The target is V-type ATP synthase subunit F from Chloroflexota.

Target sequence: MSASSIRNMEIAVIGDLELVSALRLAGLRKTYTVQSERHAADDIRKALSECMSDPEVGVVVMLEEFAEMADDAVSHYRQSKSVLPVIVQVPSKRGTRHPDVVAYYKQFSREYLGFDIEL

Starting minibinder: QEISEKSIKELEEYFKKNPDKKIYFKIVVQILKSEVEKLIKTAPGAKGSMSSLKRHLSNLEKIVYSQ

A model of the two together, with the target as the first chain:
């Protein structure tokens, strides 16, 4: 592929079954479901490596807890000189059990993005 | 290929049964929109290739903000 290889930029998802299932129904095609707690870190590292080598992937969405479990791989990539793909961390679903779900996720967005998100 | 109407309806039904998850996915959508916009601004050459990503995000946004 030549200079036109970036025509079909895609979002890849590294998530649990719920995140992957919802985003696949929304139309995202490149998904990696991590279900094993015992091998989760290795599964996450492998999925991330596959995303990094895929020329169609421009954004990798992953759960923040998965990025923590494979912090070495995420940190290594972010120290590289690669522009794409961009790793985007999304919050833990544990916040859905919080007494004030909206406040919990607004705090996440302020800390992660530096501004409030309309919910 | 576009998201089918059946797939959209299934996702909408999921969120109706799980309203806290609907809030969660609103956050996911807004985070992704922000990161895609940052990418377009920092890598202008990617603007043309981002149309599929923007379409997916728009579709997801409509789903998570519907009644």
């Amino acid at each position: 592929m030549s200079a036109s290889s970036i025509r079909n930029m895609e979002i890849a998802v590294i998530g649990d079954l719920e995140l992957v299932s919802a985003l696949r129904l929304a139309g995202l095609r490149k998904t990696y479901t991590v279900q094993s707690e015992r091998h989760a870190a290795d599964d996450i590292r492998k999925a991330l490596s596959e995303c990094m080598s895929d020329p169609e992937v421009g954004v990798v969405v992953m759960l923040e807890e998965f990025a923590e479990m494979a912090d070495d791989a995420v940190s290594h990539y972010r120290q590289s000189k690669s522009v794409l793909p961009v790793i985007v961390q999304v919050p833990s679903k544990r916040g859905t059990r919080h007494p004030d779900v909206v406040a919990y996720y607004k705090q996440f967005s302020r800390e992660y993005l530096g501004f409030d998100i309309e919910l | 290929q576009e998201i089918s109407e059946k797939s959209i309806k299934e996702l909408e039904e999921y969120f109706k049964k799980n309203p806290d998850k609907k809030i969660y996915f609103k956050i996911v959508v807004q985070i992704l929109k922000s990161e895609v916009e940052k990418l377009i601004k920092t890598a202008p050459g990617a603007k043309g290739s981002m149309s599929s990503l923007k379409r997916h995000l728009s579709n997801l946004e409509k789903i998570v903000y519907s009644q």

All structures and all changes in binding described here are computed, not measured.

The first variant is p.Asp20Glu + p.Lys21Leu + p.Leu60Gly. In the starting binder, Asp20 touches target Val101, Lys21 forms a salt bridge with target Glu18, and Leu60 rests on target Ala26. Predicted affinity decreases relative to the starting design, which remains the running best. Glu20 adds target Thr96, but Leu21 cannot pair with a charge, Gly60 only grazes the target, and binder Tyr14 loses its hydrogen bond to target Glu18. The lost polar bonds and packing probably outweigh the gain.

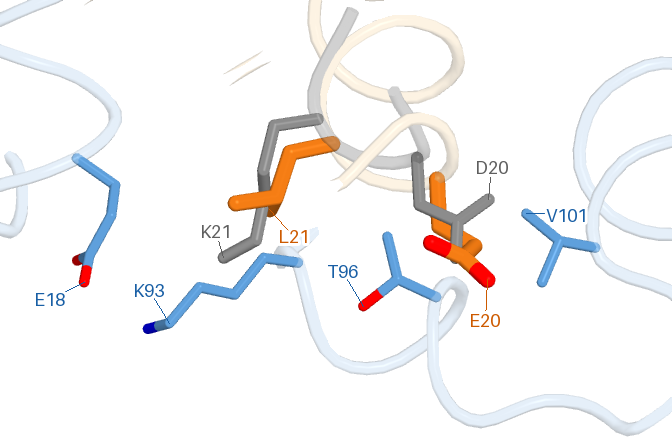
Binder p.Lys21Leu and p.Asp20Glu, with old side chains gray and new ones orange, beside target Glu18, Lys93, Thr96 and Val101 in blue. Each close-up shows one of several predicted models, with close polar atoms joined by dashes; the text counts only contacts that most of the models share.

The p.Tyr24Phe + p.Ile27Val + p.Ser49His variant is built from the running best. There, binder Tyr24 hydrogen-bonds to the backbone of target Pro91, Ile27 contacts target Pro91, Tyr105 and Leu119, and Ser49 bonds to the backbone of target Ile6. Binding is predicted to be neither stronger nor weaker, and the variant is set aside. Phe24 loses the hydrogen bond but stays against target Pro91, Lys93 and Tyr105, suggesting that the ring matters more than its hydroxyl. Val27 keeps similar neighbours, and His49 bonds to the backbone of target Arg7.

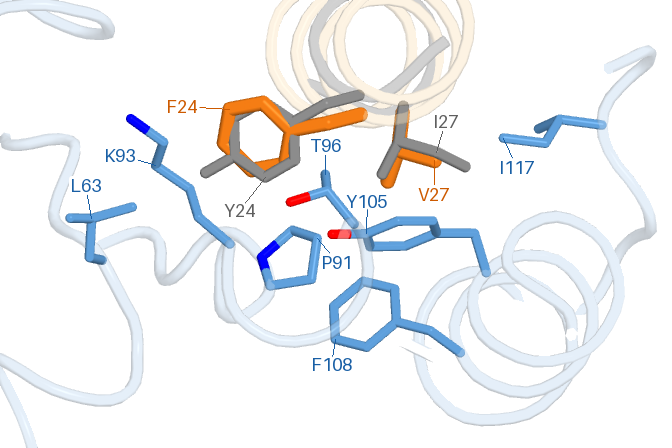
Binder p.Tyr24Phe and p.Ile27Val among target Pro91, Lys93, Tyr105 and Ile117.

In p.Leu11Ile + p.Tyr24Leu + p.Glu35Phe, the same tyrosine changes along with binder Leu11, which covers target Ala22, Leu25 and Ala26, and Glu35, which meets target Val88. This is a far weaker predicted hit than the running best. It cannot be placed reliably on the target, so no contacts explain the result. Loss of the ring at position 24 is one possible cause.

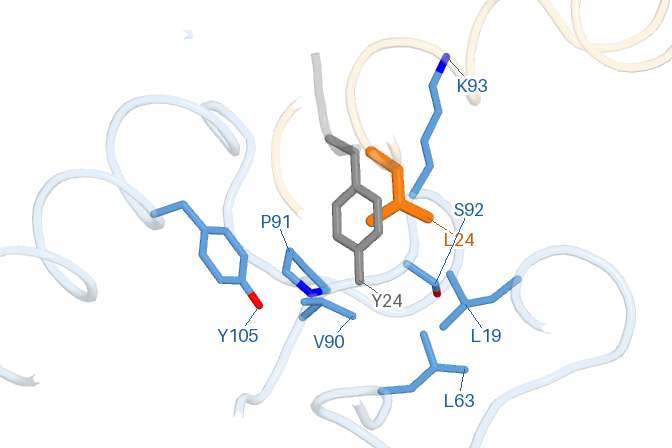
Binder p.Tyr24Leu with target Leu19, Pro91, Ser92, Lys93 and Tyr105.

The variant p.Ala46Leu + p.Ser49Lys + p.Ser52Asp alters the binder's third helix. Ala46 has no lasting partner, Ser49 contacts target Ile6 and Arg7, and Ser52 brushes target Met9. The modelled effect is to boost binding, and this becomes the running best. Leu46 reaches the nonpolar side chains of target Met9 and Leu84. Lys49 pairs backbone to backbone with target Met9, while Asp52 and its neighbour Ser51 hydrogen-bond to target Asn8. Because the new bonds at 49 and 52 involve backbone, better seating of this segment seems a likelier cause than the added charges.

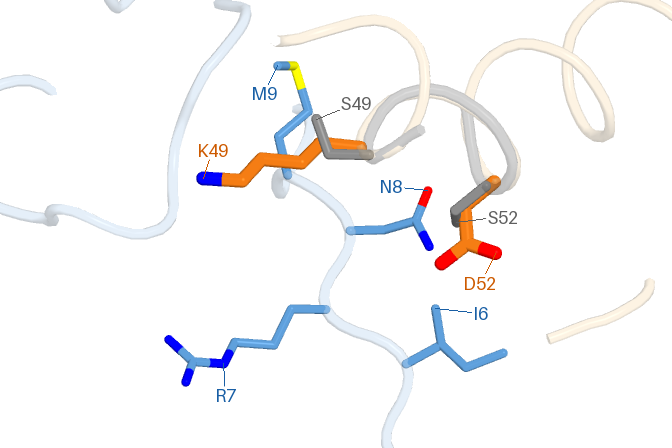
Binder p.Ser49Lys and p.Ser52Asp alongside target Ile6, Arg7, Asn8 and Met9.

Next comes p.Phe25Trp + p.Gln30Tyr + p.Glu35Asp, in the second helix. Binder Phe25 lies on target Leu19 and Ala22, Gln30 touches target Ile117, and Glu35 now hydrogen-bonds to target Tyr112. The predicted association deteriorates sharply. Trp25 adds target Leu23 and Tyr30 adds target Phe115, but the shorter Asp35 loses its hydrogen bond, and binder Lys49 loses its backbone pairing with target Met9. The combination may unsettle the fit, though no single substitution can be blamed.

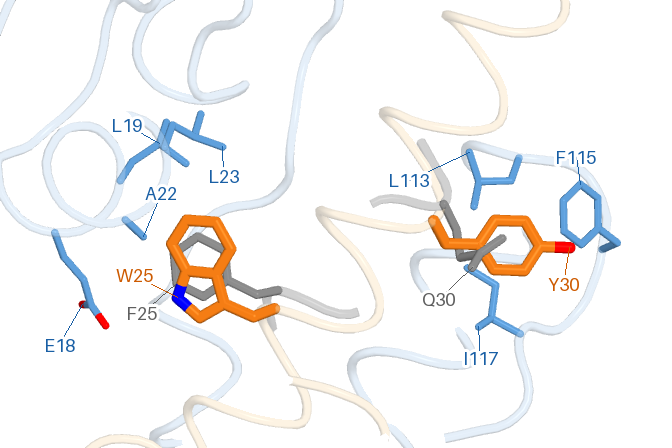
Binder p.Phe25Trp and p.Gln30Tyr with target Leu19, Ala22, Leu23, Phe115 and Ile117.

The variant p.Leu11Tyr + p.Ser34Asn + p.Leu39Tyr replaces binder Leu11 on target Ala22, Leu25 and Ala26, Ser34 at the edge of target Leu113, and Leu39 on target Leu84 and Val86. Where these substitutions are made, computed affinity slips. Tyr11 bonds to the backbone of target Ala22 but leaves Ala26. Asn34 meets target Phe115, and Tyr39 keeps the leucine's partners. Leucine at 11 may fit this nonpolar face of the target helix better than a long ring with a polar tip.

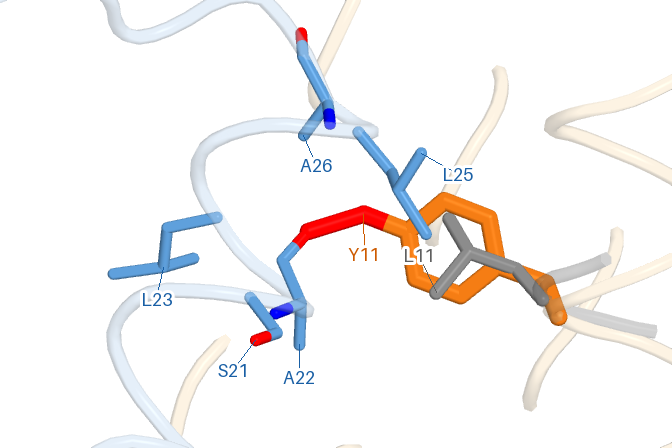
Binder p.Leu11Tyr against target Ala22, Leu25 and Ala26.

In p.Ile8Arg + p.Tyr24Trp + p.His56Phe, each binder helix receives a substitution. Ile8 has no regular target contact, Tyr24 sits among target Pro91, Lys93, Thr96 and Tyr105, and His56 bonds to the backbone of target Ala26 and Gly27. The variant is a stronger predicted hit and becomes the running best. Trp24 hydrogen-bonds to the backbone of target Pro91 and Ser92 and extends to Glu18 and Leu19. Phe56 trades the histidine's bonds for packing with target Ile11, Ala26 and Leu28. Since Arg8 also lacks a steady partner, the broader hydrophobic coverage of the two rings probably accounts for the gain.

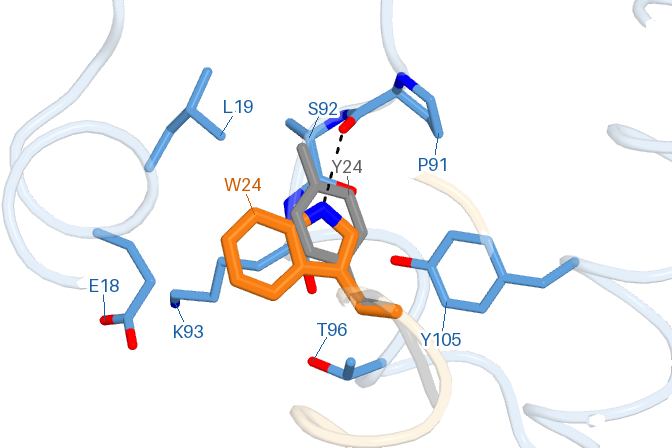
Binder p.Tyr24Trp among target Glu18, Leu19, Pro91, Ser92 and Tyr105.

The following variant is p.Ser7Arg + p.Phe25Trp + p.Ile27Val. Binder Ser7 bonds to the backbone of target Leu25, Phe25 touches target Ala22 and Leu23, and Ile27 meets target Tyr105, Ser109 and Ile117. The expected effect is to reduce binding. Trp25 hydrogen-bonds to target Glu18, but the binder shifts. Arg7 only skims target Leu25, and binder Glu10 and Leu11 lose their hold on that residue. Loosening of the first helix is a plausible cause.

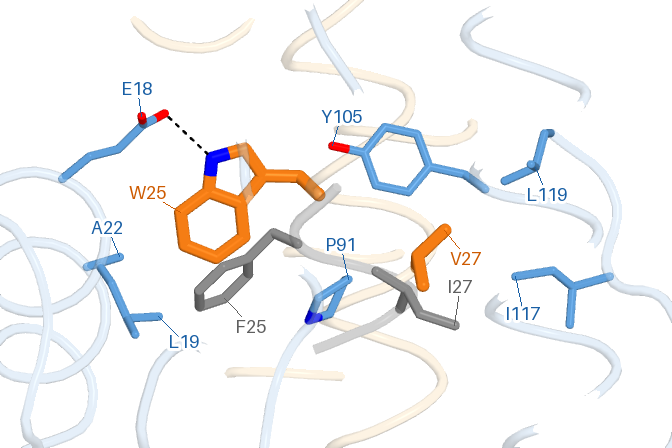
Binder p.Ile27Val and p.Phe25Trp with target Glu18, Leu19, Ala22, Pro91 and Tyr105.

The variant p.Ser7Arg + p.Phe25Trp + p.Gln30Asp repeats two of those substitutions and changes binder Gln30, which lies on target Ile117. The modelled association deteriorates greatly. Arg7 bonds to the backbone of target Arg24, Trp25 keeps the phenylalanine's partners, and Asp30 hardly reaches the target. Binder Lys26 also leaves target Leu119, and Ser51 loses its backbone bond with target Asn8. These scattered changes do not clearly explain so large a drop.

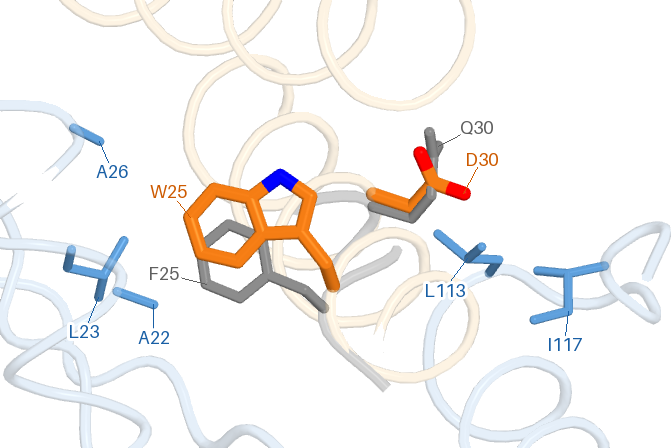
Binder p.Phe25Trp and p.Gln30Asp near target Ala22, Leu23, Leu113 and Ile117.

In p.Asp20Ser + p.Gly48Pro + p.Asp52Ser, the binder residues replaced are Asp20 on target Thr96, Gly48 at the fringe of target Asn8, and Asp52, which hydrogen-bonds to that asparagine. Predicted affinity is preserved, and the running best stands. Ser20 touches target Thr96 and Val101, Pro48 remains peripheral, and Ser52 reproduces the aspartate's bonds. Neither negative charge appears essential.

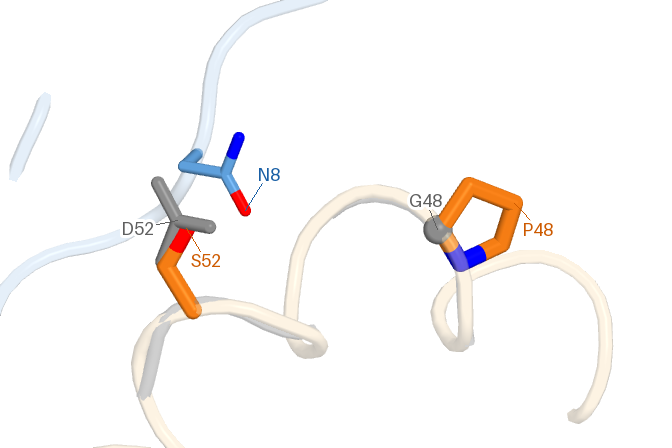
Binder p.Asp52Ser and p.Gly48Pro beside target Asn8.

The variant p.Leu32Val + p.Gly48Leu + p.Lys49Leu changes the same glycine, together with binder Leu32 on target Val61 and Val88 and Lys49 on target Met9. Computed affinity roughly matches that of the running best, which is retained. Val32 loses target Val88, while Leu48 gains a backbone bond with target Asn8. Leu49 keeps the pairing with target Met9, consistent with a main-chain bond that does not need lysine's charge.

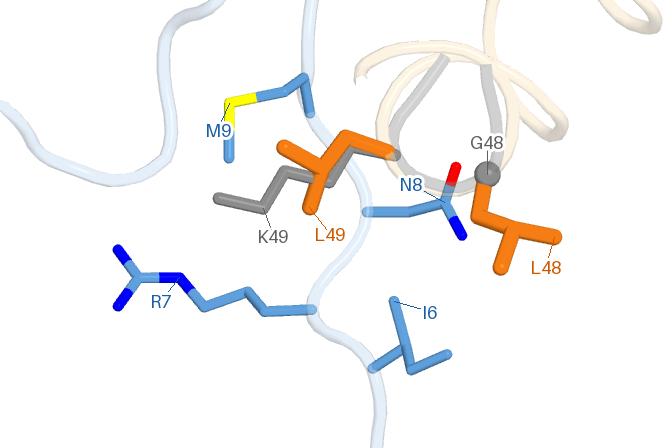
Binder p.Lys49Leu and p.Gly48Leu alongside target Ile6, Arg7, Asn8 and Met9.

The p.Gln1Asn + p.Ser7Gln + p.Gln30Phe variant is built from the running best, where Gln1 brushes target Arg29, Ser7 bonds to target Leu25, and Gln30 touches target Ile117. It is predicted to be neither the stronger nor the weaker binder and is not kept. Phe30 spreads over target Leu113, Phe115 and Ile117, whereas Gln7 loses the hydrogen bond and Asn1 has no stable partner. Gains and losses may cancel.

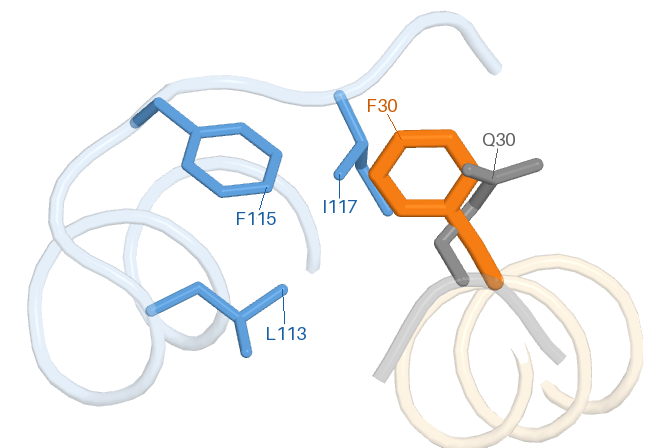
Binder p.Gln30Phe with target Leu113, Phe115 and Ile117.

In p.Gln1Phe + p.Leu11Glu + p.Asp52Glu, the loosely engaged Gln1 changes along with binder Leu11 on target Leu25 and Ala26, and Asp52 on target Asn8. The result is a much weaker predicted hit than the running best. Phe1 finds target Ile11, Gly27 and Leu28, but Glu11 loses target Ala26, and Glu52 keeps only the backbone part of its hydrogen bonding. The salt bridge from binder Lys21 to target Glu18 also disappears. A carboxylate is costly to strip of water against a nonpolar surface, which makes Glu11 a likely contributor.

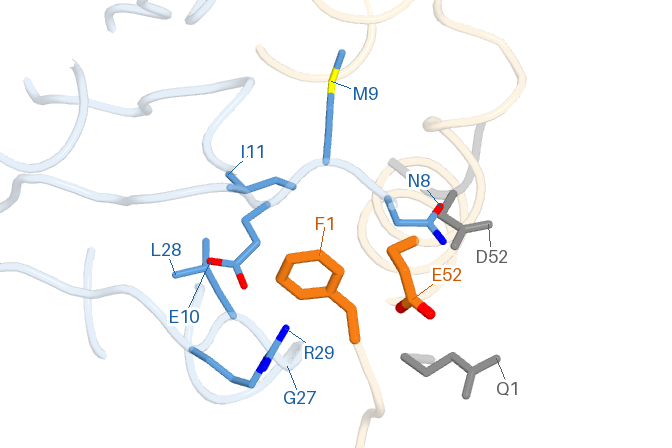
Binder p.Asp52Glu and p.Gln1Phe with target Asn8, Ile11, Gly27 and Leu28.

The variant p.Phe25Trp + p.Glu35Ala + p.Leu53Ile replaces binder Phe25 on target Ala22 and Leu23, Glu35 on target Val88, and Leu53 on target Ile11 and Val59. Its predicted effect is to boost binding, making it the running best. Trp25 adds target Leu19, Ile53 adds target Met9 and Glu10, and Ala35 keeps its valine contact without holding a charge beside it. Binder Ile3 and Ser7 also settle against target Leu25. Better nonpolar packing is the likely reason, but Trp25 also appeared in three variants predicted to be weaker, so any benefit from it probably depends on the accompanying substitutions.

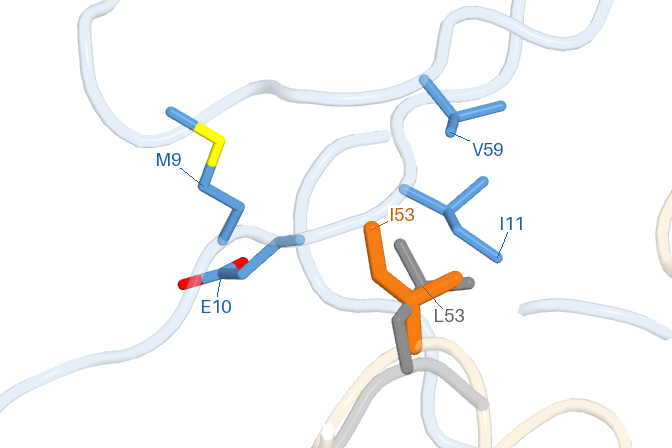
Binder p.Leu53Ile against target Met9, Glu10, Ile11 and Val59.

In p.Ile23Ala + p.Trp24Gly + p.Trp25Met, three consecutive binder residues change. Ile23 contacts target Val101, Val102, Tyr105 and Leu119, Trp24 bonds to the target loop at Pro91 and Ser92, and Trp25 covers target Leu19, Ala22 and Leu23. The computed association deteriorates. Ala23 retains only target Tyr105, Gly24 scarcely reaches that residue, and Met25 retains only target Leu23. The smaller residues presumably leave too much hydrophobic surface uncovered, and the bonds to the loop are gone.

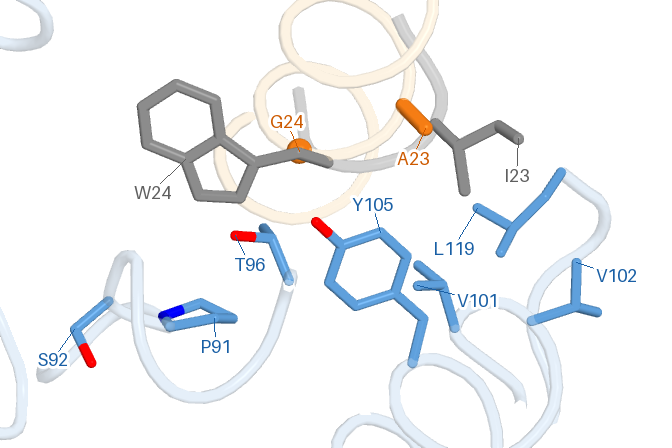
Binder p.Trp24Gly and p.Ile23Ala among target Pro91, Ser92, Val101, Tyr105 and Leu119.

The variant p.Ile27Val + p.Gln30Asp + p.Ala43Arg alters binder Ile27 on target Tyr105, Phe108 and Ser109, Gln30 on target Ile117, and Ala43, a loop residue without a steady partner. Expected affinity is preserved, and the running best is unchanged. Val27 contacts target Pro91, Tyr105, Ile117 and Leu119, Asp30 stays on target Ile117, and Arg43 reaches target Val83. This surface seems to accept alternative packing, and Asp30 is evidently tolerable in this setting.

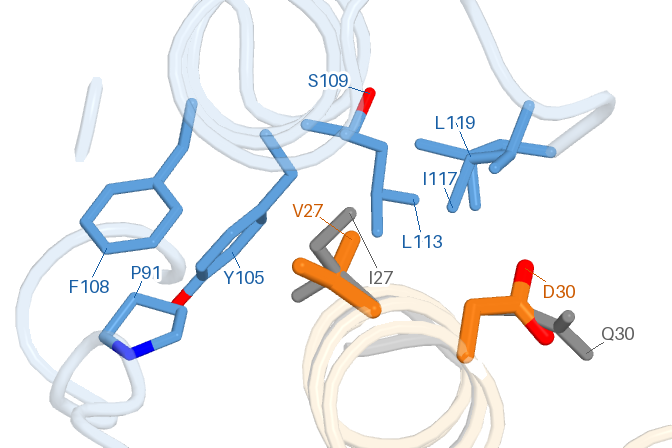
Binder p.Ile27Val and p.Gln30Asp with target Pro91, Tyr105, Phe108, Ile117 and Leu119.

The best design overall is the one produced by p.Phe25Trp + p.Glu35Ala + p.Leu53Ile, which also carries p.Ala46Leu + p.Ser49Lys + p.Ser52Asp and p.Ile8Arg + p.Tyr24Trp + p.His56Phe. It is predicted to bind far better than the starting design, and its interface is modelled with confidence.

Final sequence: QEISEKSRKELEEYFKKNPDKKIWWKIVVQILKSAVEKLIKTAPGLKGKMSDIKRFLSNLEKIVYSQ

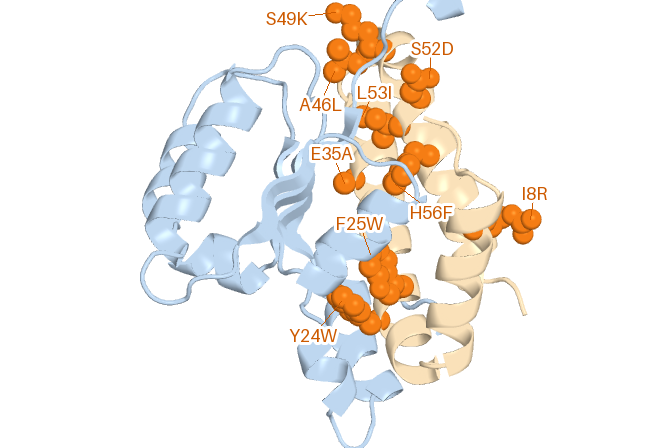
The whole final complex, with the target pale blue, the binder pale orange and side chains that differ from the start as orange spheres.

The predictions favor a broad hydrophobic interface secured by hydrogen bonds, many involving backbone. In the binder's second helix, position 24 prefers an aromatic ring, with tryptophan able to bond to both target Pro91 and Ser92. It is flanked by substantial nonpolar side chains at 23 and 25, with isoleucine or valine at 27. Alanine suffices at 35, facing target Val88. In the third helix, the favored set is Leu46, Ile53 and Phe56, covering target Leu84, Met9, Ile11 and Leu28. Binder positions 48, 49 and 52 accept varied side chains while keeping backbone bonds with target Asn8 and Met9. The best design also retains Leu11 on target Ala22 and Ala26, and Tyr14 and Lys21 as polar partners for target Glu18.

The predictions disfavor variants that replace binder Leu11, shrink positions 23 to 25, break the Lys21 salt bridge, or combine Arg7 with Trp25. Extra aromatic contact at binder position 1 or 30 brings no computed gain in the combinations tried. Because every substitution was made alongside others, these preferences are firmer for the combinations than for any single residue.